The target was a bacterial tetracyclin repressor-like C-terminal domain-containing protein: MAQRQMLWFQEASQNQGMYFKECDVLSLHQPLLKILERGIKEGHFRPLKPFLALTHILSVCLFYFTVHENWKHLTPDIDRLSPEAIEEHIEEAIAFIMAGVKRA

The starting design was a 64-residue minibinder: MKKILEKGKDIYFIEKALTILIILRPADEQGENVDVNDFKEYFTDEEFEEFKELVKEREEKRKQ

Predicted starting complex, target first:
Amino acid sequence: MAQRQMLWFQEASQNQGMYFKECDVLSLHQPLLKILERGIKEGHFRPLKPFLALTHILSVCLFYFTVHENWKHLTPDIDRLSPEAIEEHIEEAIAFIMAGVKRA
Amino acid sequence: MKKILEKGKDIYFIEKALTILIILRPADEQGENVDVNDFKEYFTDEEFEEFKELVKEREEKRKQ
Repeated sequence: MAQRQMLWFQEASQNQGMYFKECDVLSLHQPLLKILERGIKEGHFRPLKPFLALTHILSVCLFYFTVHENWKHLTPDIDRLSPEAIEEHIEEAIAFIMAGVKRA
Repeated sequence: MKKILEKGKDIYFIEKALTILIILRPADEQGENVDVNDFKEYFTDEEFEEFKELVKEREEKRKQ
């Protein structure tokens, strides 16, 4: 059980590394970090740690797509890349991120 | 969206575009000045036009 879970994490990590190399999402680091830092400084966001906040936000957005082939093994009856499924992911990811960054 | 999902190269465009869209919404709602043109350099001209259509589509859906 623990060994199988470790293999899952290893595969996700390796795929994420290949994903970053073949997808230029990391080039967005500076504009996204700028938005976060401004929001923190102006008091719109909680006093987040900017690099970690960016890392966590990117994880929420991207993990869904990084492991998309694995969804077939977990929910074989649902196309997690359908327009409807992606729309749901977007809405839930926005809500999750808003709850995490918003000053109460 | 369906057209974008039918090509492997386009999945990288989809992931980039949606990541930006997801991040833009909280910033916009918190009163940050967010301009989609700040992200133009990360797309080809054709991709950027498609990205702008995705932003417009989501804004119209939100207002429903």

The site on the target was mostly helical, with a hydrophobic surface running from Leu28, Leu32, Ile35 and Phe45 across to Cys61, Phe65, Ile90, Ile94 and Met98. It also included charged residues such as Asp24, Arg38, Glu87 and Glu91. All structures and binding effects here were computed, and confirming them would take experiments.

The first candidate put tyrosine in place of Phe39 and phenylalanine in place of Tyr42, in the binder's third helix. The starting design, as the current lead, could not be placed reliably on the target, so its contacts were unknown. Predicted binding was weaker. Moving the hydroxyl between rings produced no clear binding mode, and the pair was dropped.

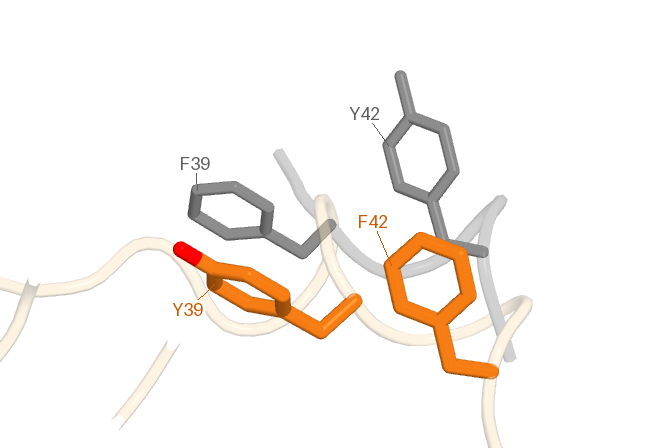
Tyrosine in place of Phe39 and phenylalanine in place of Tyr42, with the old binder overlaid on the new pose, old side chains gray, new ones orange and no target residue (otherwise blue) near enough to draw. In every panel, a dashed line is a polar contact in that particular model; some don't hold up in repeat predictions, and the text doesn't count them.

Methionine in place of Ile23 gave the second helix a flexible side chain instead of a branched one. This was predicted to impair binding and was not kept. The pose stayed too uncertain to suggest why.

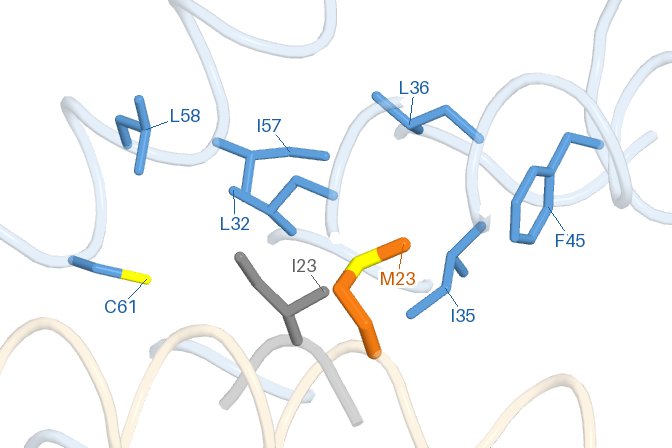
Methionine in place of Ile23, with target Leu32, Ile35 and Ile57.

Lysine in place of Glu15 reversed a charge on the same helix. Predicted binding was weaker, with no dependable contacts to interpret, and the glutamate stayed.

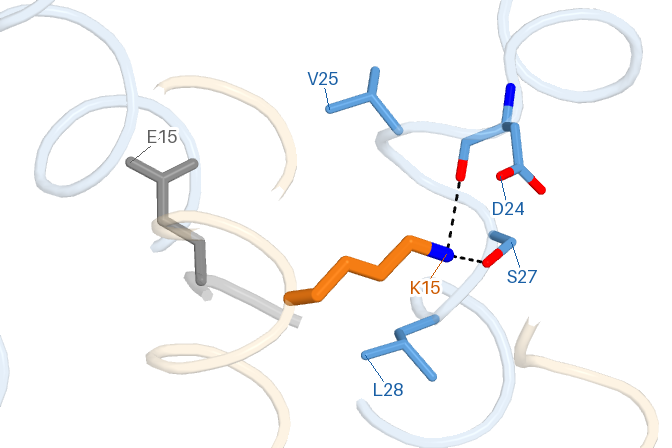
Lysine in place of Glu15, overlaid near target Asp24, Val25 and Leu28.

The next candidate combined isoleucine in place of Met1 at the N-terminus, leucine in place of Tyr12 in the second helix and tryptophan in place of Val34 in a loop. Together they were predicted to impair binding. These hydrophobic replacements left the docking unresolved and were discarded.

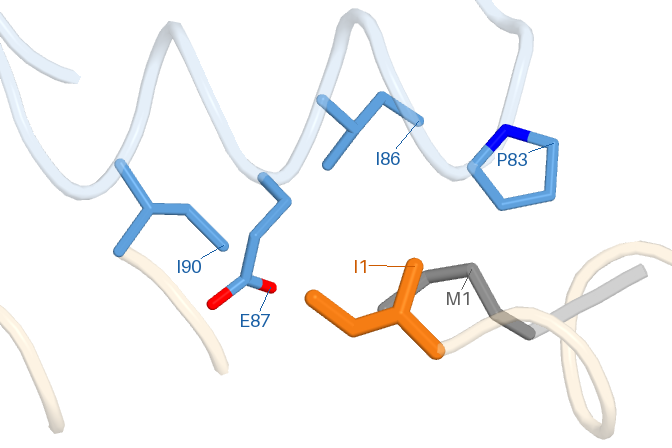
Isoleucine in place of Met1, with target Pro83, Ile86 and Ile90.

Valine in place of Thr19 and glutamate in place of Leu24 removed a hydroxyl from the second helix and added a charge. Predicted binding was weaker than for the current lead. Without a trustworthy pose, neither could be singled out.

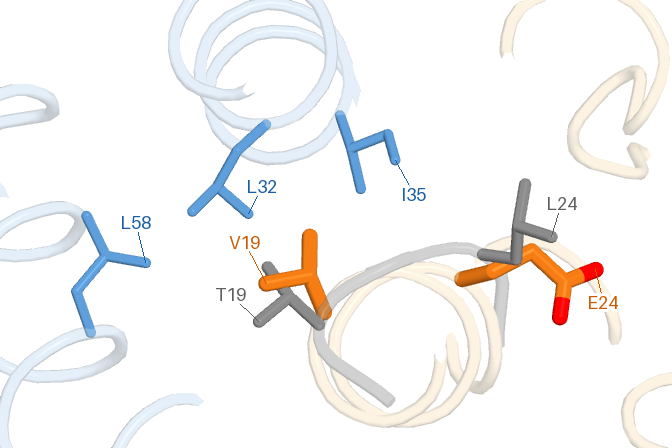
Valine in place of Thr19 and glutamate in place of Leu24, overlaid near target Leu32, Ile35 and Leu58.

Three consecutive positions changed next: leucine in place of Ile23, lysine in place of Leu24 and phenylalanine in place of Arg25. The set was predicted to impair binding and was dropped, with the binder's position still unsettled.

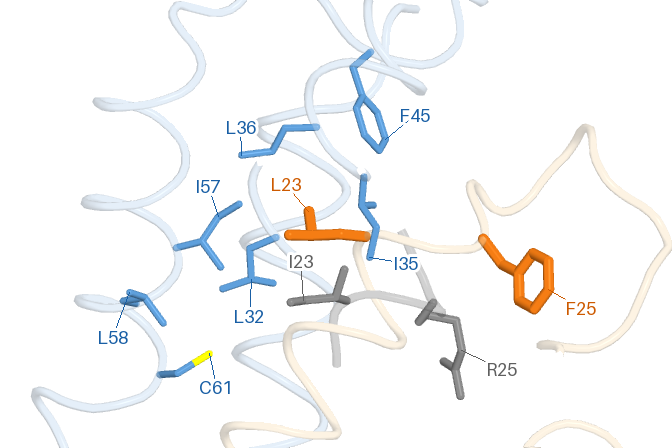
Leucine in place of Ile23 and phenylalanine in place of Arg25, with target Leu32, Phe45 and Ile57.

Leucine in place of Glu15, tryptophan in place of Ile22 and methionine in place of Arg25 made the second helix more hydrophobic. Predicted binding was weaker, so the current lead stood. The added nonpolar surface did not yield a defined interface.

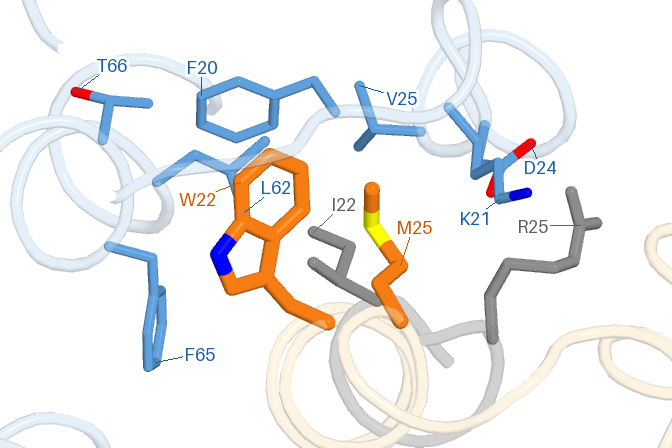
Tryptophan in place of Ile22 and methionine in place of Arg25, overlaid near target Val25, Leu62 and Phe65.

Another candidate carried tyrosine in place of Ile22, phenylalanine in place of Arg25 and, in the fourth helix, arginine in place of Lys61. It was predicted to impair binding and was set aside, again without a reliable complex to explain the result.

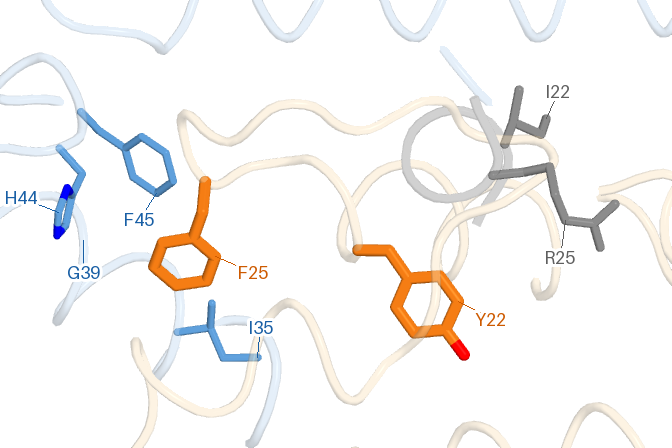
Tyrosine in place of Ile22 and phenylalanine in place of Arg25, overlaid near target Ile35, His44 and Phe45.

Valine in place of Pro26 changed a single residue within the second helix. Predicted binding was far stronger, and this became the current lead. The binder now had a defined pose, with Val26 against target Ile35, Phe45 and Met98. Proline lacks the backbone hydrogen that a helix needs for hydrogen bonding, so valine probably made the helix more regular while also suiting the nonpolar patch.

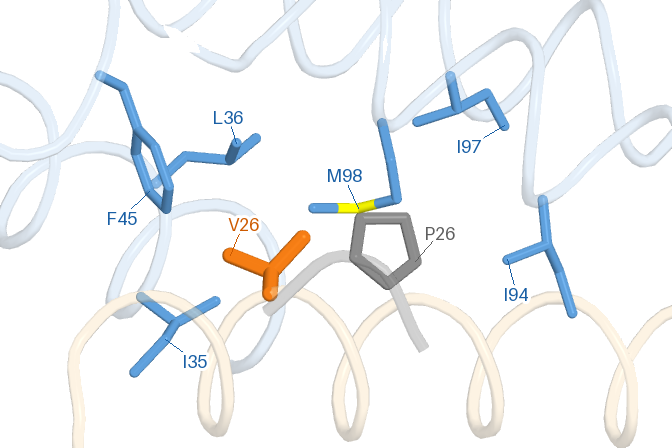
Valine in place of Pro26, with target Ile35, Phe45 and Met98.

Valine in place of Leu18 came with leucine in place of Gln30, both in the second helix. Leu18 had touched target Cys61, His89, Ile90, Ala93 and Ile94. Gln30 had rested on target Ile35, His44 and Phe45 and hydrogen-bonded to the target backbone at Ile35 and Gly39. The pair was predicted to improve binding and was carried forward.

In a shifted pose, Val18 met target Phe65 and Ile90, while Leu30 met target Phe45, Met98 and Lys102. Binder Thr19 moved from target Leu28 to Cys61, and binder Ile22 gained target Cys61 and Ile90, although binder Ile14 and Leu21 lost contacts. The helix may have seated better overall, but neither replacement was tested alone.

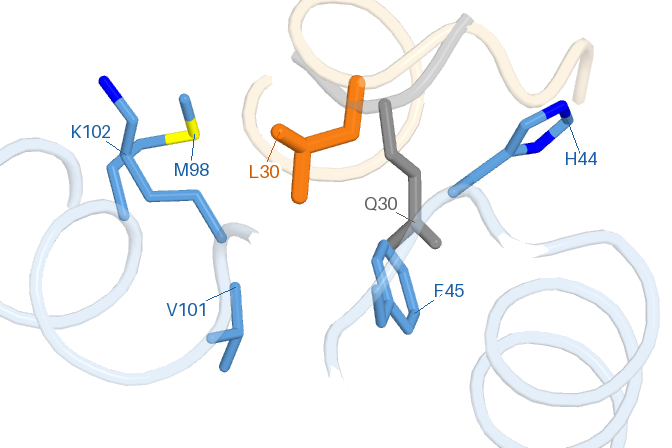
Leucine in place of Gln30, overlaid near target Phe45, Met98 and Lys102.

The following candidate had methionine in place of Glu15, alanine in place of Val18 and tryptophan in place of Ile20. On the target, the glutamate had touched Leu62 and Phe65, the valine Phe65 and Ile90, and the isoleucine Leu28. Predicted binding was about the same, and the current lead stayed. Those contacts persisted, with Met15 adding target Cys23 and Val25, and Trp20 adding target Pro31. Packing lost by binder Met1, Lys16 and Ile23 may have offset the gains.

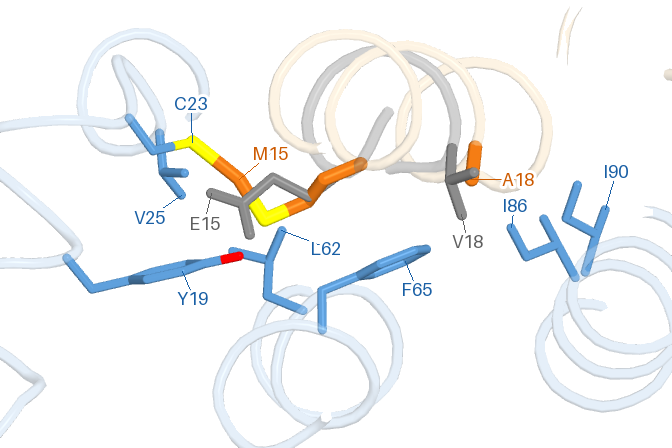
Methionine in place of Glu15 and alanine in place of Val18, with target Val25, Leu62, Phe65 and Ile90.

Tyrosine in place of Thr19 was paired with glutamate in place of Arg25. Thr19 had lain against target Cys61, while Arg25 had touched target Ile94 and formed a salt bridge with target Glu91. Predicted binding was weaker, and neither was kept. Tyr19 reached target Leu28, Leu32, Leu58 and Cys61 and hydrogen-bonded to target His29, but the pose shifted and binder Ile22 lost target Ile90 and Ala93. Glu25 kept its packing without the salt bridge. The ring's bulk, the charge reversal near an acidic residue, or both could have been responsible.

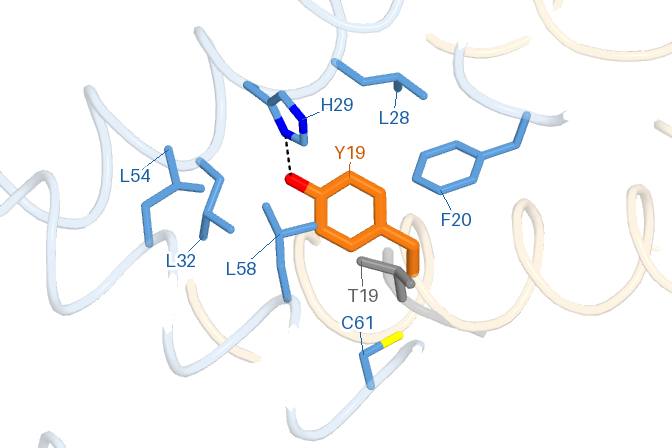
Tyrosine in place of Thr19, with target Leu28, His29, Leu58 and Cys61.

Next came lysine in place of Tyr12, methionine in place of Ile23 and lysine in place of the loop residue Asn33. Tyr12 and Asn33 had only grazed target Asp24 and Arg38, respectively, whereas Ile23 had sat against target Leu32, Ile35 and Ile57. This candidate was predicted to improve binding and became the current lead. Lys12 and Met23 kept the same partners, Lys33 made a backbone hydrogen bond to target Arg38, and binder Thr19 regained target Leu28. The new bond may have steadied the loop, though its share was not isolated. Methionine at position 23 had been unfavorable in the starting design, so either its effect depended on context or the lysines outweighed it.

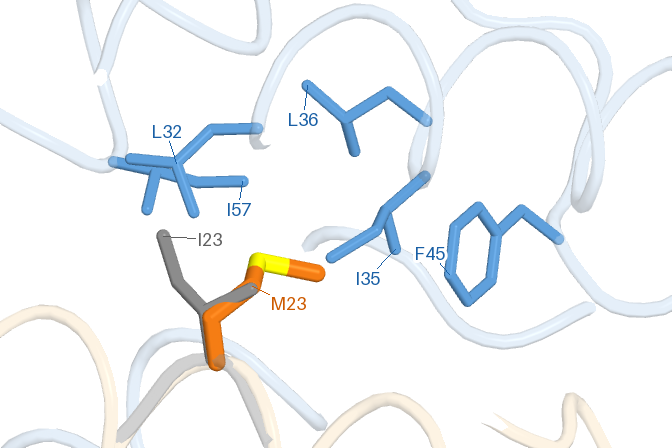
Methionine in place of Ile23, with target Leu32, Ile35, Phe45 and Ile57.

Asparagine in place of Gly8, leucine in place of Ile11 and leucine in place of Glu32 were tried together. Gly8, in a loop, had no lasting partner, and Ile11 had touched target Phe65 and Leu81. Glu32, in the loop after the second helix, had contacted target Ile35, Arg38 and His44, with a salt bridge to that arginine and a hydrogen bond to the backbone of target Gly39. Predicted binding was stronger, and all three were carried forward.

Binder Leu32 gave up the polar bonds but spread across target Ile35, Arg38, Gly39, His44 and Phe45. Asn8 stayed clear of the target, Leu11 kept only target Leu81, and binder Glu6 gained target Pro83. Nonpolar packing at position 32 was a plausible cause, since exposed salt bridges often contribute little, but the three effects could not be separated.

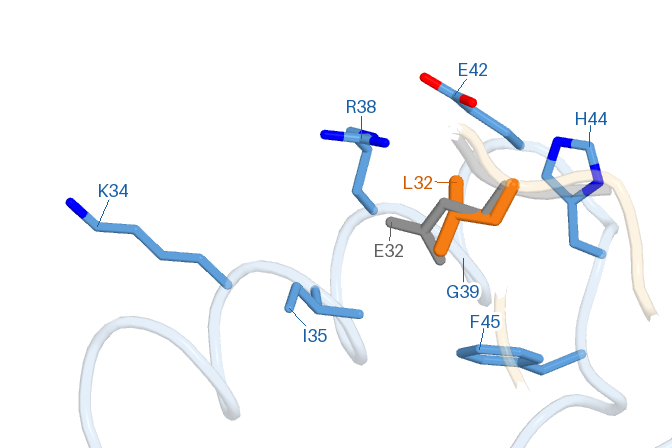
Leucine in place of Glu32, with target Ile35, Arg38, His44 and Phe45.

Lysine in place of Leu24 and aspartate in place of Glu57 altered second- and fourth-helix positions that had no persistent contact with the target. Predicted binding was essentially unchanged, and neither was adopted. The new side chains also stayed off the interface, which probably explained the indifference.

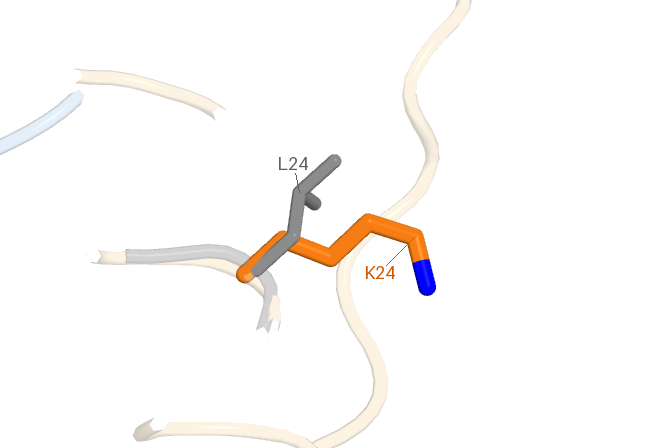
Lysine in place of Leu24, with no target residue near enough to draw.

Isoleucine in place of Arg25 was combined with aspartate in place of Tyr42. Arg25 had engaged target Glu91 and Ile94, and Tyr42 had covered target Ser27, Leu28 and Pro31. The candidate was predicted to impair binding and was dropped. Ile25 kept only target Ile94, and Asp42 only target Leu28, while several contacts elsewhere rearranged. Losing the salt bridge, the aromatic cover or both was the likely cost.

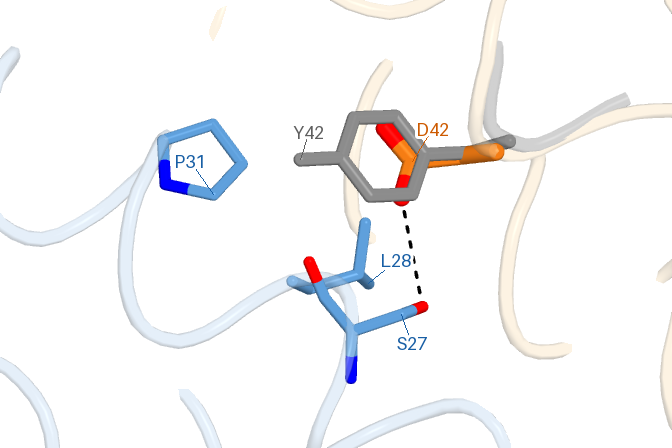
Aspartate in place of Tyr42, with target Ser27, Leu28 and Pro31.

Tyrosine in place of Glu29 changed a second-helix residue that had leaned on target Met98. Predicted binding was weaker, so the glutamate remained. The ring found no partner beyond that methionine, and binder Glu6 lost target Pro83. These small differences did not clearly explain the result.

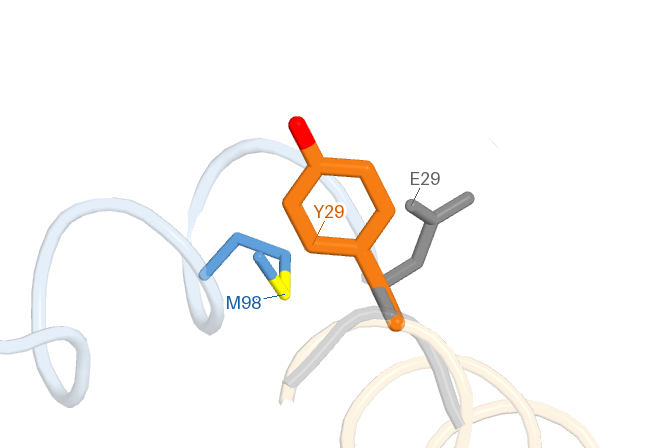
Tyrosine in place of Glu29, with target Met98.

Serine in place of Asp10 removed a charge from a loop position with no regular target partner. Predicted binding stayed about level, and the current lead was retained. Ser10 likewise made no stable contact. Binder Glu6 again lost target Pro83, suggesting that this contact mattered little.

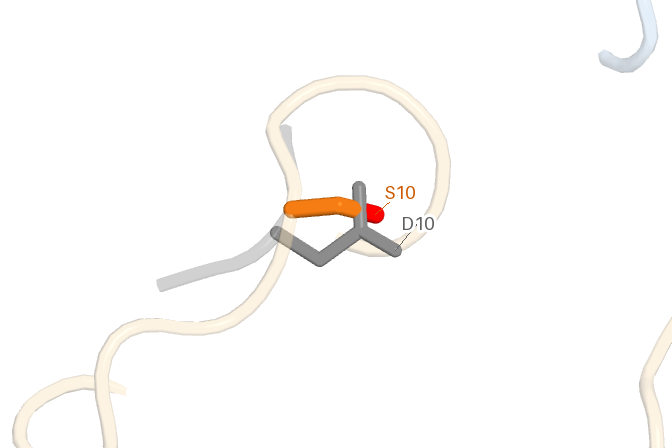
Serine in place of Asp10, with no target residue within drawing range.

Valine in place of Ile4, serine in place of Asp10 and methionine in place of Arg58 made up another candidate. Of the old residues, only Arg58, in the fourth helix, had steadily engaged the target, through salt bridges to its Glu87 and Glu91. Predicted binding was much the same, and the set was not adopted. Met58 rested against target Glu87, while binder Lys61 formed a salt bridge to that glutamate and binder Met1 reached target Ile90, perhaps compensating for the lost arginine.

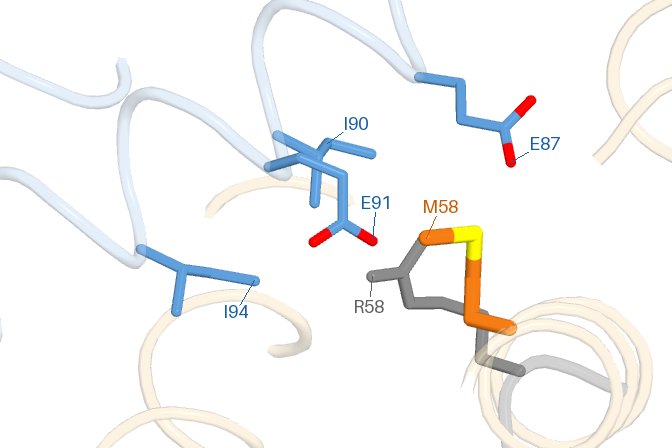
Methionine in place of Arg58, with target Glu87, Ile90 and Glu91.

The best design overall was the candidate that introduced Asn8, Leu11 and Leu32 into the binder: MKKILEKNKDLKFIEKAVTILIMLRVADELGLKVDVNDFKEYFTDEEFEEFKELVKEREEKRKQ

It also retained Lys12, Val18, Met23, Val26, Leu30 and Lys33 from earlier leads. Its predicted binding was far stronger than that of the starting design, and its interface was modelled with confidence.

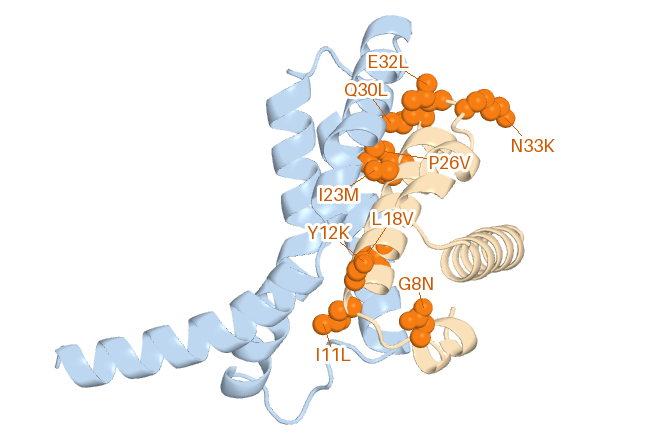
The final complex, with the target pale blue, the binder pale orange and side chains that differ from the start as orange spheres.

Overall, the predictions favored a proline-free second helix presenting a largely nonpolar face. Valine at binder position 26 was the only replacement to improve predicted binding on its own, and in the final model it lay against target Ile94, Ile97 and Met98. Modestly sized side chains at binder positions 18, 19, 22 and 23 covered the surface around target Leu32, Cys61, Phe65 and Ile90. Leucines at 30 and 32 met target Phe45, and aromatic rings at 39 and 42 covered the area around target Pro31. Positive charges complemented the target's acids, with binder Lys2 paired to target Glu84, binder Lys16 to target Asp24 and binder Arg25 to target Glu91. Binder Arg58 appeared replaceable when a nearby lysine could step in.

The predictions disfavored proline at 26, tyrosine at 29, and combinations that removed Arg25 while putting a large ring at 19 or an acid at 42. Replacements away from the interface, at 10, 24 and 57, offered no predicted gain.